# Antibody Fv variants against a putative nucleotidyltransferase

Target, a putative nucleotidyltransferase from Pseudomonadota: MRPSIALQQHRDRIREIALSHRVTDVRVFGSVLRGEDREGSDLDLLVDPTSETTYFDLGGIQYELSELLGLRVDVLTPGSLPERFKQKVLDEAQRV

Starting Fv, numbered sequentially along each chain: VH: QVQLQESGAGLVKPSETLSLTCGVAGGSISDFAWSWIRQPPGKGLEWIGEILQNGYAYYNPSLKSRVTISVDTSKSQFSLKLSSVTAADTAVYYCARKNIDVLSIGYLTYWGQGTLVTVSS VL: DIQMTQSPSILSASVGDRVTITCRASQSGYFYLAWYQQKPGKAPTLVIYDVSKLQSGVPSRFSGTESGTEFTLTISSLQPDDFATYYCQQNRPSRSTFGQGTKLEIK

This is the structural model for those sequences.
Amino acid sequence: MRPSIALQQHRDRIREIALSHRVTDVRVFGSVLRGEDREGSDLDLLVDPTSETTYFDLGGIQYELSELLGLRVDVLTPGSLPERFKQKVLDEAQRV
Amino acid sequence: QVQLQESGAGLVKPSETLSLTCGVAGGSISDFAWSWIRQPPGKGLEWIGEILQNGYAYYNPSLKSRVTISVDTSKSQFSLKLSSVTAADTAVYYCARKNIDVLSIGYLTYWGQGTLVTVSS
Amino acid sequence: DIQMTQSPSILSASVGDRVTITCRASQSGYFYLAWYQQKPGKAPTLVIYDVSKLQSGVPSRFSGTESGTEFTLTISSLQPDDFATYYCQQNRPSRSTFGQGTKLEIK
């Protein structure tokens, strides 16, 4: 299944699972936004952490969504974005 | 200062399971990801996978069907099992620490010395 | 999936030369990039992280750059201690891949 199709079909569940962890927002970025994703592409998510957030929250989101969707999910925060892409991702990311 | 040491059988028969343990000394096992990397003799590095202290693991897709990585925080150890081995799995196996946090993605800054595992009939 | 292809496979150079090693990603993507040095019989050691940042204790003659999908490790004046094999690594939260390596031989 293409990540863009999975996002379209499971949008509310993706939001629900992500926000069940200690994050305040979930956005999508990357090839899914431009319709450039293929079967086998990752679903790239950007979440906003709180002072309580740990890597267990991020790992939990990645694991639970990967199980739900049957595809690889990468979860990043604004701080974990590679510097060369940070501004581009922050500008393009759209709320789930 | 953190020290990593691989241990396990250096010789494994074809079709059996390769099993290694990495002991972690001189530092906390929490707040890090723990990786396995291998290198066939005379060849390049291949990432096998990594595990978080809570048991969430990520694997190289080419190995995923045969690999399991686990962690035992009470013993400060993490382990690799690779099933159904063949001669192609002969390699030096390294364990490594990846420093991670919510605000950054880490790199493999601490490596074990490596241990050669030979798959021989 | 992002493949990392290094070139050249083997590089022969003399002490004092400026050398470059390249690593090309098969496609653009959101990933971290690092360079590792490995001497015979030893584990790899980190040289460059996040494309261009120098790891603590690494001499300033090492540098890293990028252009598009091409990443370059440069040694500005080769020293005998730099004889080694170099690997680039693409890194993401759930996946990592290494380039196939470049063996740097000193003439």

All structures and binding outcomes described here are computed predictions, and none comes from an assay.

## The CDR3 loops and their neighbours

The light-chain Ser94→Thr mutant is predicted to perform better against the target than the starting design, and becomes the baseline. Threonine keeps serine's hydrogen bonds to target Asp74 and its contact with Arg72, while adding a backbone hydrogen bond to Arg72 and a contact with Gln62. Light-chain Arg95 also gains a salt bridge to target Asp42. The extra methyl group plausibly improves the fit of CDR-L3 without sacrificing the hydroxyl.

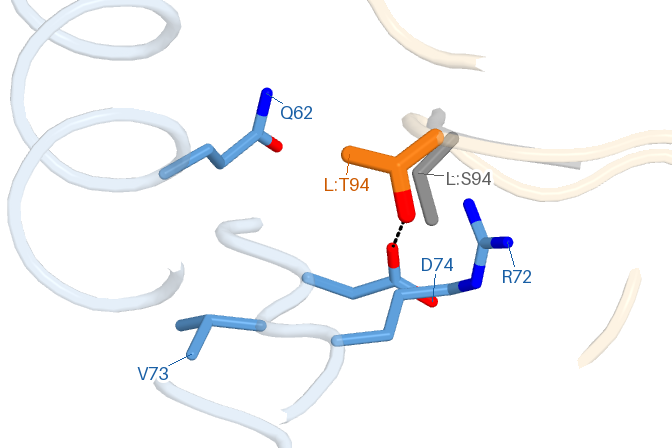
Light-chain Ser94→Thr, with the old side chain in gray, the new one in orange, and target Gln62, Arg72 and Asp74 in blue. These views use one predicted model apiece and draw its polar contacts as dashes; the discussion ignores those that don't recur across predictions.

Between the baseline and the heavy-chain Ser104→Asn mutant, the better predicted binder is the baseline, by a wide margin. This CDR-H3 serine only grazes target Gly79 and Ser80. The mutant cannot be placed reliably on the target, so the contacts leave the loss unexplained.

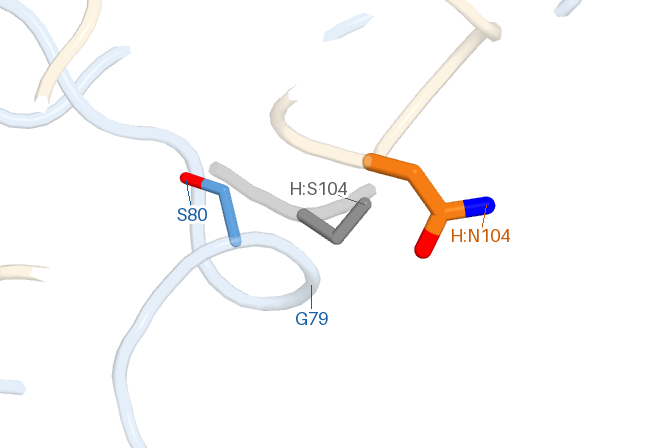
Heavy-chain Ser104→Asn beside target Gly79 and Ser80.

With heavy-chain Tyr56→Arg + Ser104→Ala, the modelled grip on the target loosens sharply. In the baseline, the CDR-H2 tyrosine lies against target Gly59, Gly60 and Tyr63, whereas the mutant has no dependable binding geometry. A flexible cation may be a poor substitute for a ring on this helix, but the two swaps cannot be judged separately.

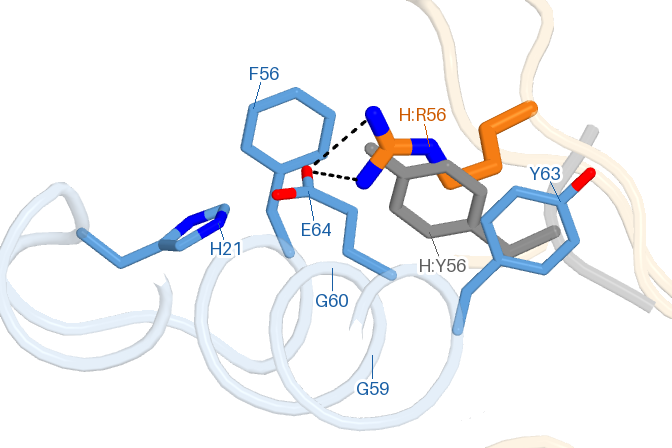
Heavy-chain Tyr56→Arg with target Gly59, Gly60, Tyr63 and Glu64.

The light-chain Arg92→His mutant is expected to perform far worse than the baseline. The arginine forms salt bridges with target Asp42, Asp44 and Asp74. Histidine is shorter and mostly neutral, so it probably cannot satisfy this acidic cluster, although the mutant's placement is too uncertain to show its contacts.

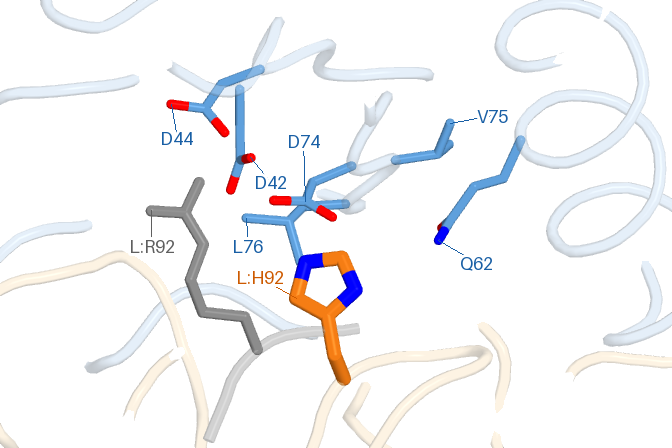
Light-chain Arg92→His with target Asp42, Asp44 and Asp74.

Of the light-chain Phe31→Tyr mutant and the baseline, the baseline is the better computed binder. Either residue hydrogen-bonds to target Arg84 through its backbone, and the added hydroxyl finds no target partner. Heavy-chain Ile105 gains a contact with target Leu76, so the contacts do not account for the decline.

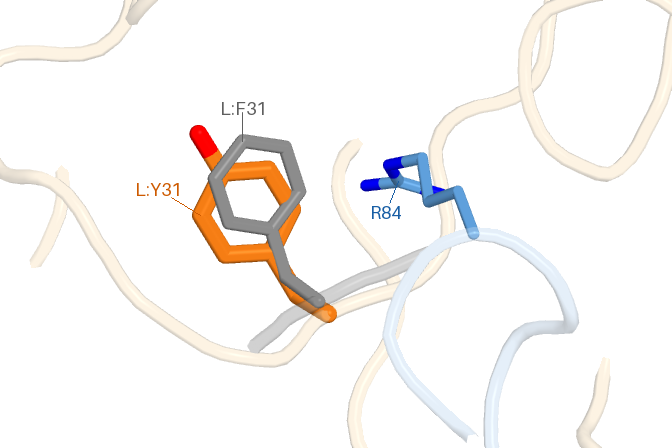
Light-chain Phe31→Tyr beside target Arg84.

The predicted grip of the light-chain Arg95→Glu mutant loosens greatly. Arginine bridges to target Asp42 but sits near the like charge of target Arg72. Glutamate pairs with Arg72 instead, an apparently reasonable exchange. However, it brings negative charge near the target's aspartates, and light-chain Arg92 now lies close to target Arg72; these repulsions may outweigh the new salt bridge.

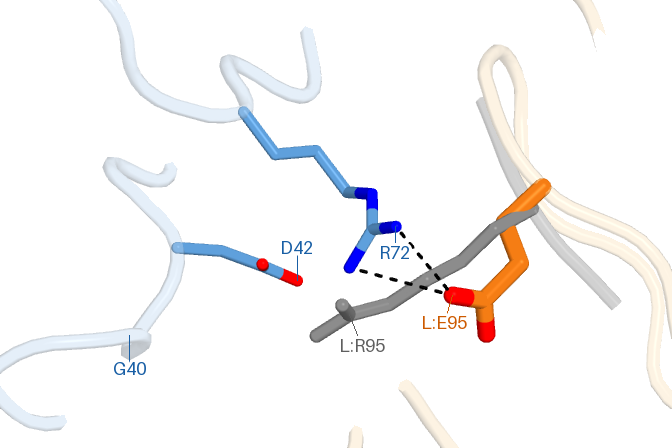
Light-chain Arg95→Glu with target Gly40, Asp42 and Arg72.

Light-chain Pro93→His + Thr94→Lys is predicted to perform much worse than the baseline. Proline rests against target Asp74 and Leu76, and threonine hydrogen-bonds to Arg72 and Asp74. In the mutant, histidine only brushes Asp74 and lysine scarcely reaches target Gln62. The larger pair seems unable to seat this part of CDR-L3, though neither swap is isolated.

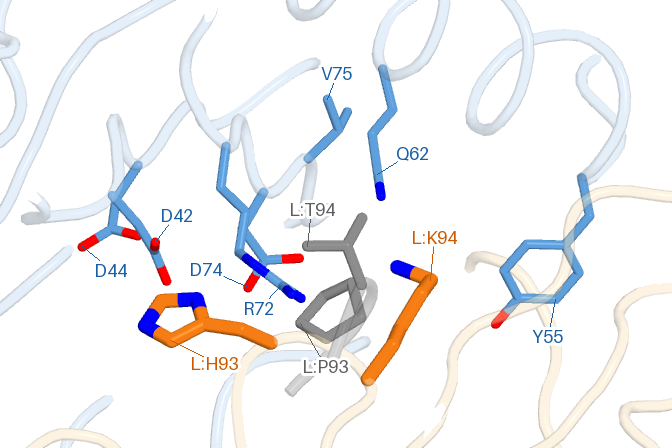
Light-chain Pro93→His + Thr94→Lys with target Gln62, Arg72 and Asp74.

## The heavy-chain loops around the target's Tyr55–Glu64 helix

Between heavy-chain Tyr56→Ile and the baseline, the better modelled binder is the baseline. Isoleucine retains contact with target Tyr63 but gives up Gly59 and Gly60. Glycines leave a helix surface open, and a flat ring probably covers it better than a branched aliphatic group.

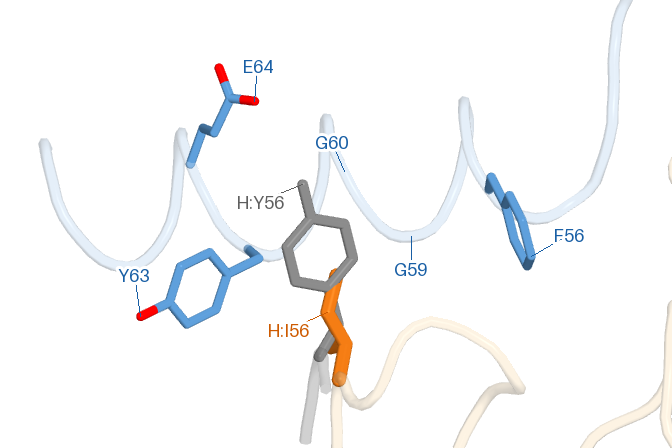
Heavy-chain Tyr56→Ile with target Gly59, Gly60 and Tyr63.

With heavy-chain Gln53→Ala, the computed grip tightens, and the swap is carried forward. Both residues contact target Phe56, suggesting that the long polar side chain is dispensable. Nearby, heavy-chain Tyr56 gains a hydrogen bond to target Glu64, and heavy-chain Tyr58 trades its hydrogen bond to target Gln62 for contact with Tyr63. Heavy-chain Val102 loses contact with target Pro49, and light-chain Arg95 loses its bridge to target Asp42. The benefit may therefore come from CDR-H2 settling differently.

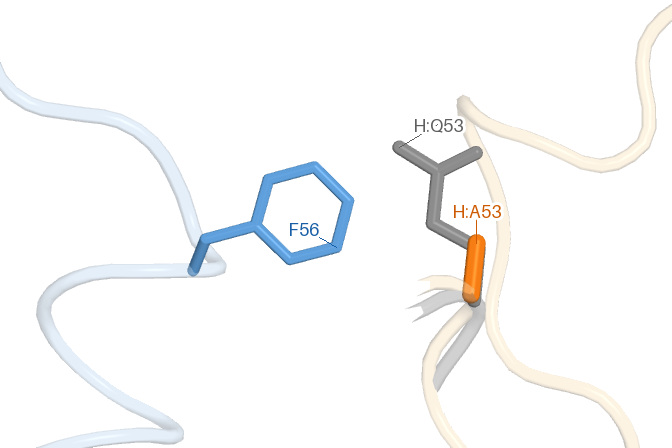
Heavy-chain Gln53→Ala beside target Phe56.

The heavy-chain Ala53→Met + Val102→Thr mutant is expected to perform far worse than this new baseline. Methionine still touches target Phe56. Valine, however, nestles against target Thr53, Thr54 and Leu58 and makes a backbone hydrogen bond to Thr77, whereas its replacement only skims Thr53. Heavy-chain Leu103 takes over the Thr54 and Leu58 contacts, and heavy-chain Tyr58 loses target Gln62. The valine's site may disfavor a hydroxyl, but methionine could also contribute.

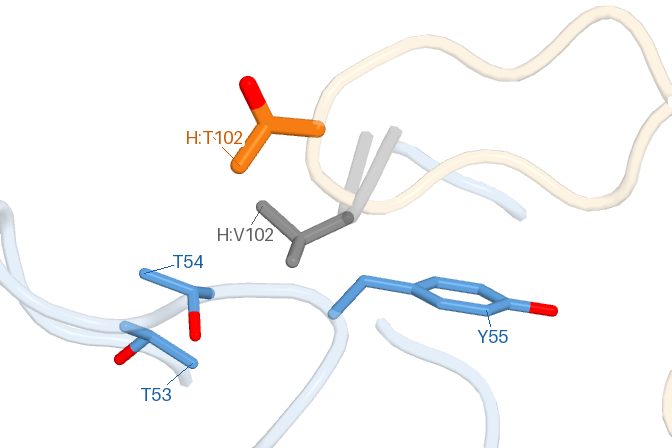
Heavy-chain Val102→Thr with target Thr53, Thr54 and Tyr55, the old binder superimposed on the new pose.

Of the baseline and the heavy-chain Tyr58→Phe mutant, the better predicted binder is the mutant, which becomes the baseline. Tyrosine hydrogen-bonds to the backbone of target Gly59. Phenylalanine instead lies directly against that glycine while keeping the Gln62 and Tyr63 contacts. Close ring packing appears to be worth more here than the hydroxyl's bond.

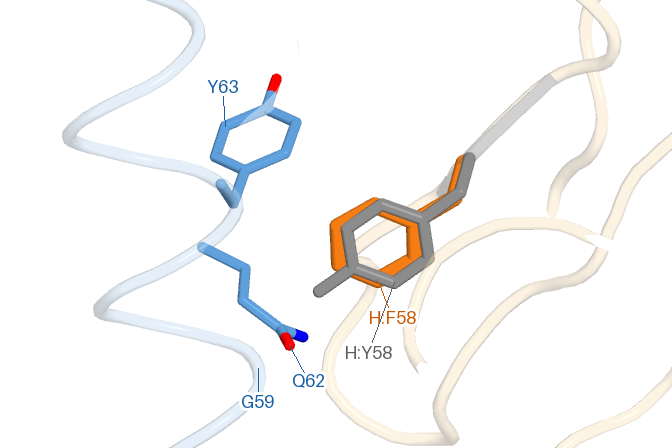
Heavy-chain Tyr58→Phe with target Gly59, Gln62 and Tyr63.

## CDR-H3 and CDR-L3 around target Asp74–Thr77

The modelled grip of the heavy-chain Val102→Tyr + Leu103→Phe mutant loosens. Tyrosine loses valine's packing and backbone hydrogen bond, making only glancing contact with target Thr77, Gly79 and Ser80. Leucine had lightly touched those same residues, and phenylalanine now meets target Pro49. Tyrosine may be too large for the valine's site, though the paired swaps leave this uncertain.

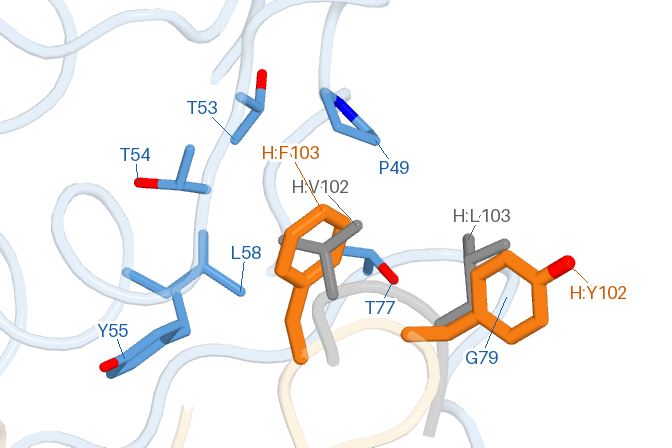
Heavy-chain Val102→Tyr + Leu103→Phe with target Pro49, Thr53, Thr54, Leu58 and Thr77.

Light-chain Pro93→Ile is computed to perform far worse than the baseline. Isoleucine leaves proline's partners, target Asp74 and Leu76, for Tyr55, Leu58 and Gln62. It and light-chain Thr94 both gain hydrogen bonds to Gln62, but the threonine loses its backbone bond to Asp74. Heavy-chain Tyr56 and Phe58 also lose contact with target Gly59 and Gln62, respectively. Proline's rigidity probably keeps CDR-L3 aligned with the target strand.

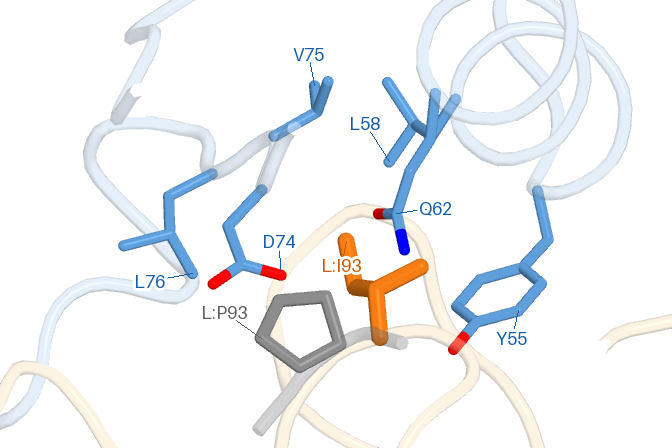
Light-chain Pro93→Ile with target Tyr55, Leu58, Gln62, Asp74 and Leu76.

Between the baseline and heavy-chain Leu103→Asn + light-chain Arg95→Ser, the mutant is the better predicted binder, and both swaps are kept. Where leucine makes only marginal contact, asparagine hydrogen-bonds to target Thr77 and rests on Gly79. Serine maintains contact with target Arg72 and removes the like-charge pairing, while giving up the Asp42 salt bridge seen again in this baseline. Either the new polar contact or the relief of repulsion could explain the gain.

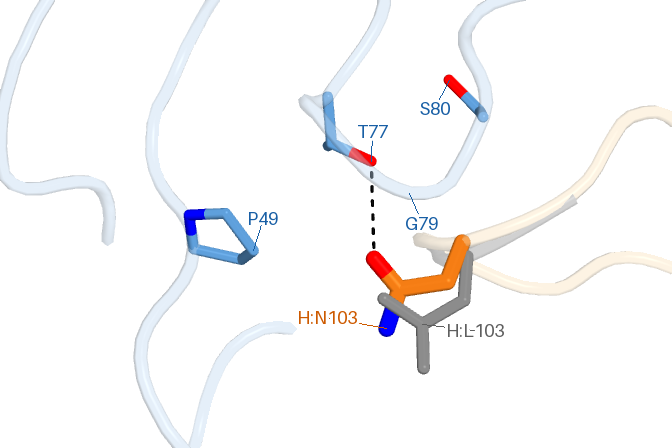
Heavy-chain Leu103→Asn with target Thr77, Gly79 and Ser80.

With light-chain Arg92→Lys, the expected grip neither tightens nor loosens appreciably, and the baseline retains arginine. Lysine preserves the salt bridges to target Asp42 and Asp74 and also lies against Asp74, while light-chain Tyr30 gains hydrogen bonds to target Arg34 and Glu92. Together with the histidine mutant, this suggests that a long, positively charged side chain matters more than arginine's particular shape.

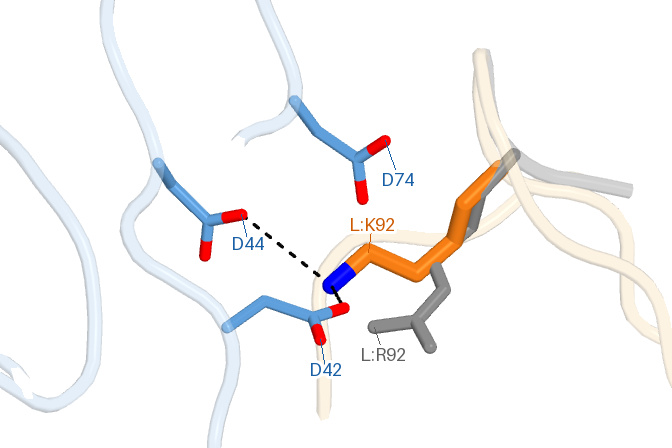
Light-chain Arg92→Lys with target Asp42, Asp44 and Asp74.

## The interface as a whole

The best design combines heavy-chain Gln53→Ala + Tyr58→Phe + Leu103→Asn with light-chain Ser94→Thr + Arg95→Ser, and is predicted to bind far better than the starting Fv.

Its sequence: VH: QVQLQESGAGLVKPSETLSLTCGVAGGSISDFAWSWIRQPPGKGLEWIGEILANGYAFYNPSLKSRVTISVDTSKSQFSLKLSSVTAADTAVYYCARKNIDVNSIGYLTYWGQGTLVTVSS VL: DIQMTQSPSILSASVGDRVTITCRASQSGYFYLAWYQQKPGKAPTLVIYDVSKLQSGVPSRFSGTESGTEFTLTISSLQPDDFATYYCQQNRPTSSTFGQGTKLEIK

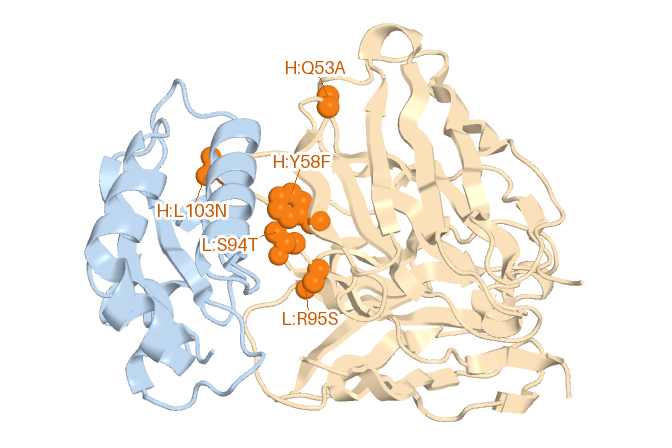
The final complex, with the target in pale blue, the binder in pale orange, and side chains that differ from the start as orange spheres.

On the light chain, the predictions favor arginine or lysine at 92 facing the target's aspartates, proline at 93, and threonine at 94 bonded to target Asp74. Phenylalanine is preferred to tyrosine at 31. Light-chain Tyr30, Tyr32 and Glu66 also contact the target, around Phe85, Pro82 and Arg84 respectively, but no mutant tests them.

On the heavy chain, they favor tyrosine at 56 and phenylalanine at 58 over the glycine-bearing target helix, and a small residue at 53. Paired swaps more tentatively support a compact hydrophobic valine at 102, and asparagine at 103 together with serine at light-chain 95.

The predictions disfavor histidine at light-chain 92, bulky replacements for light-chain Pro93, negative charge at light-chain 95, and loss of the ring at heavy-chain 56. They also argue for retaining heavy-chain Ser104, despite how little it touches the target.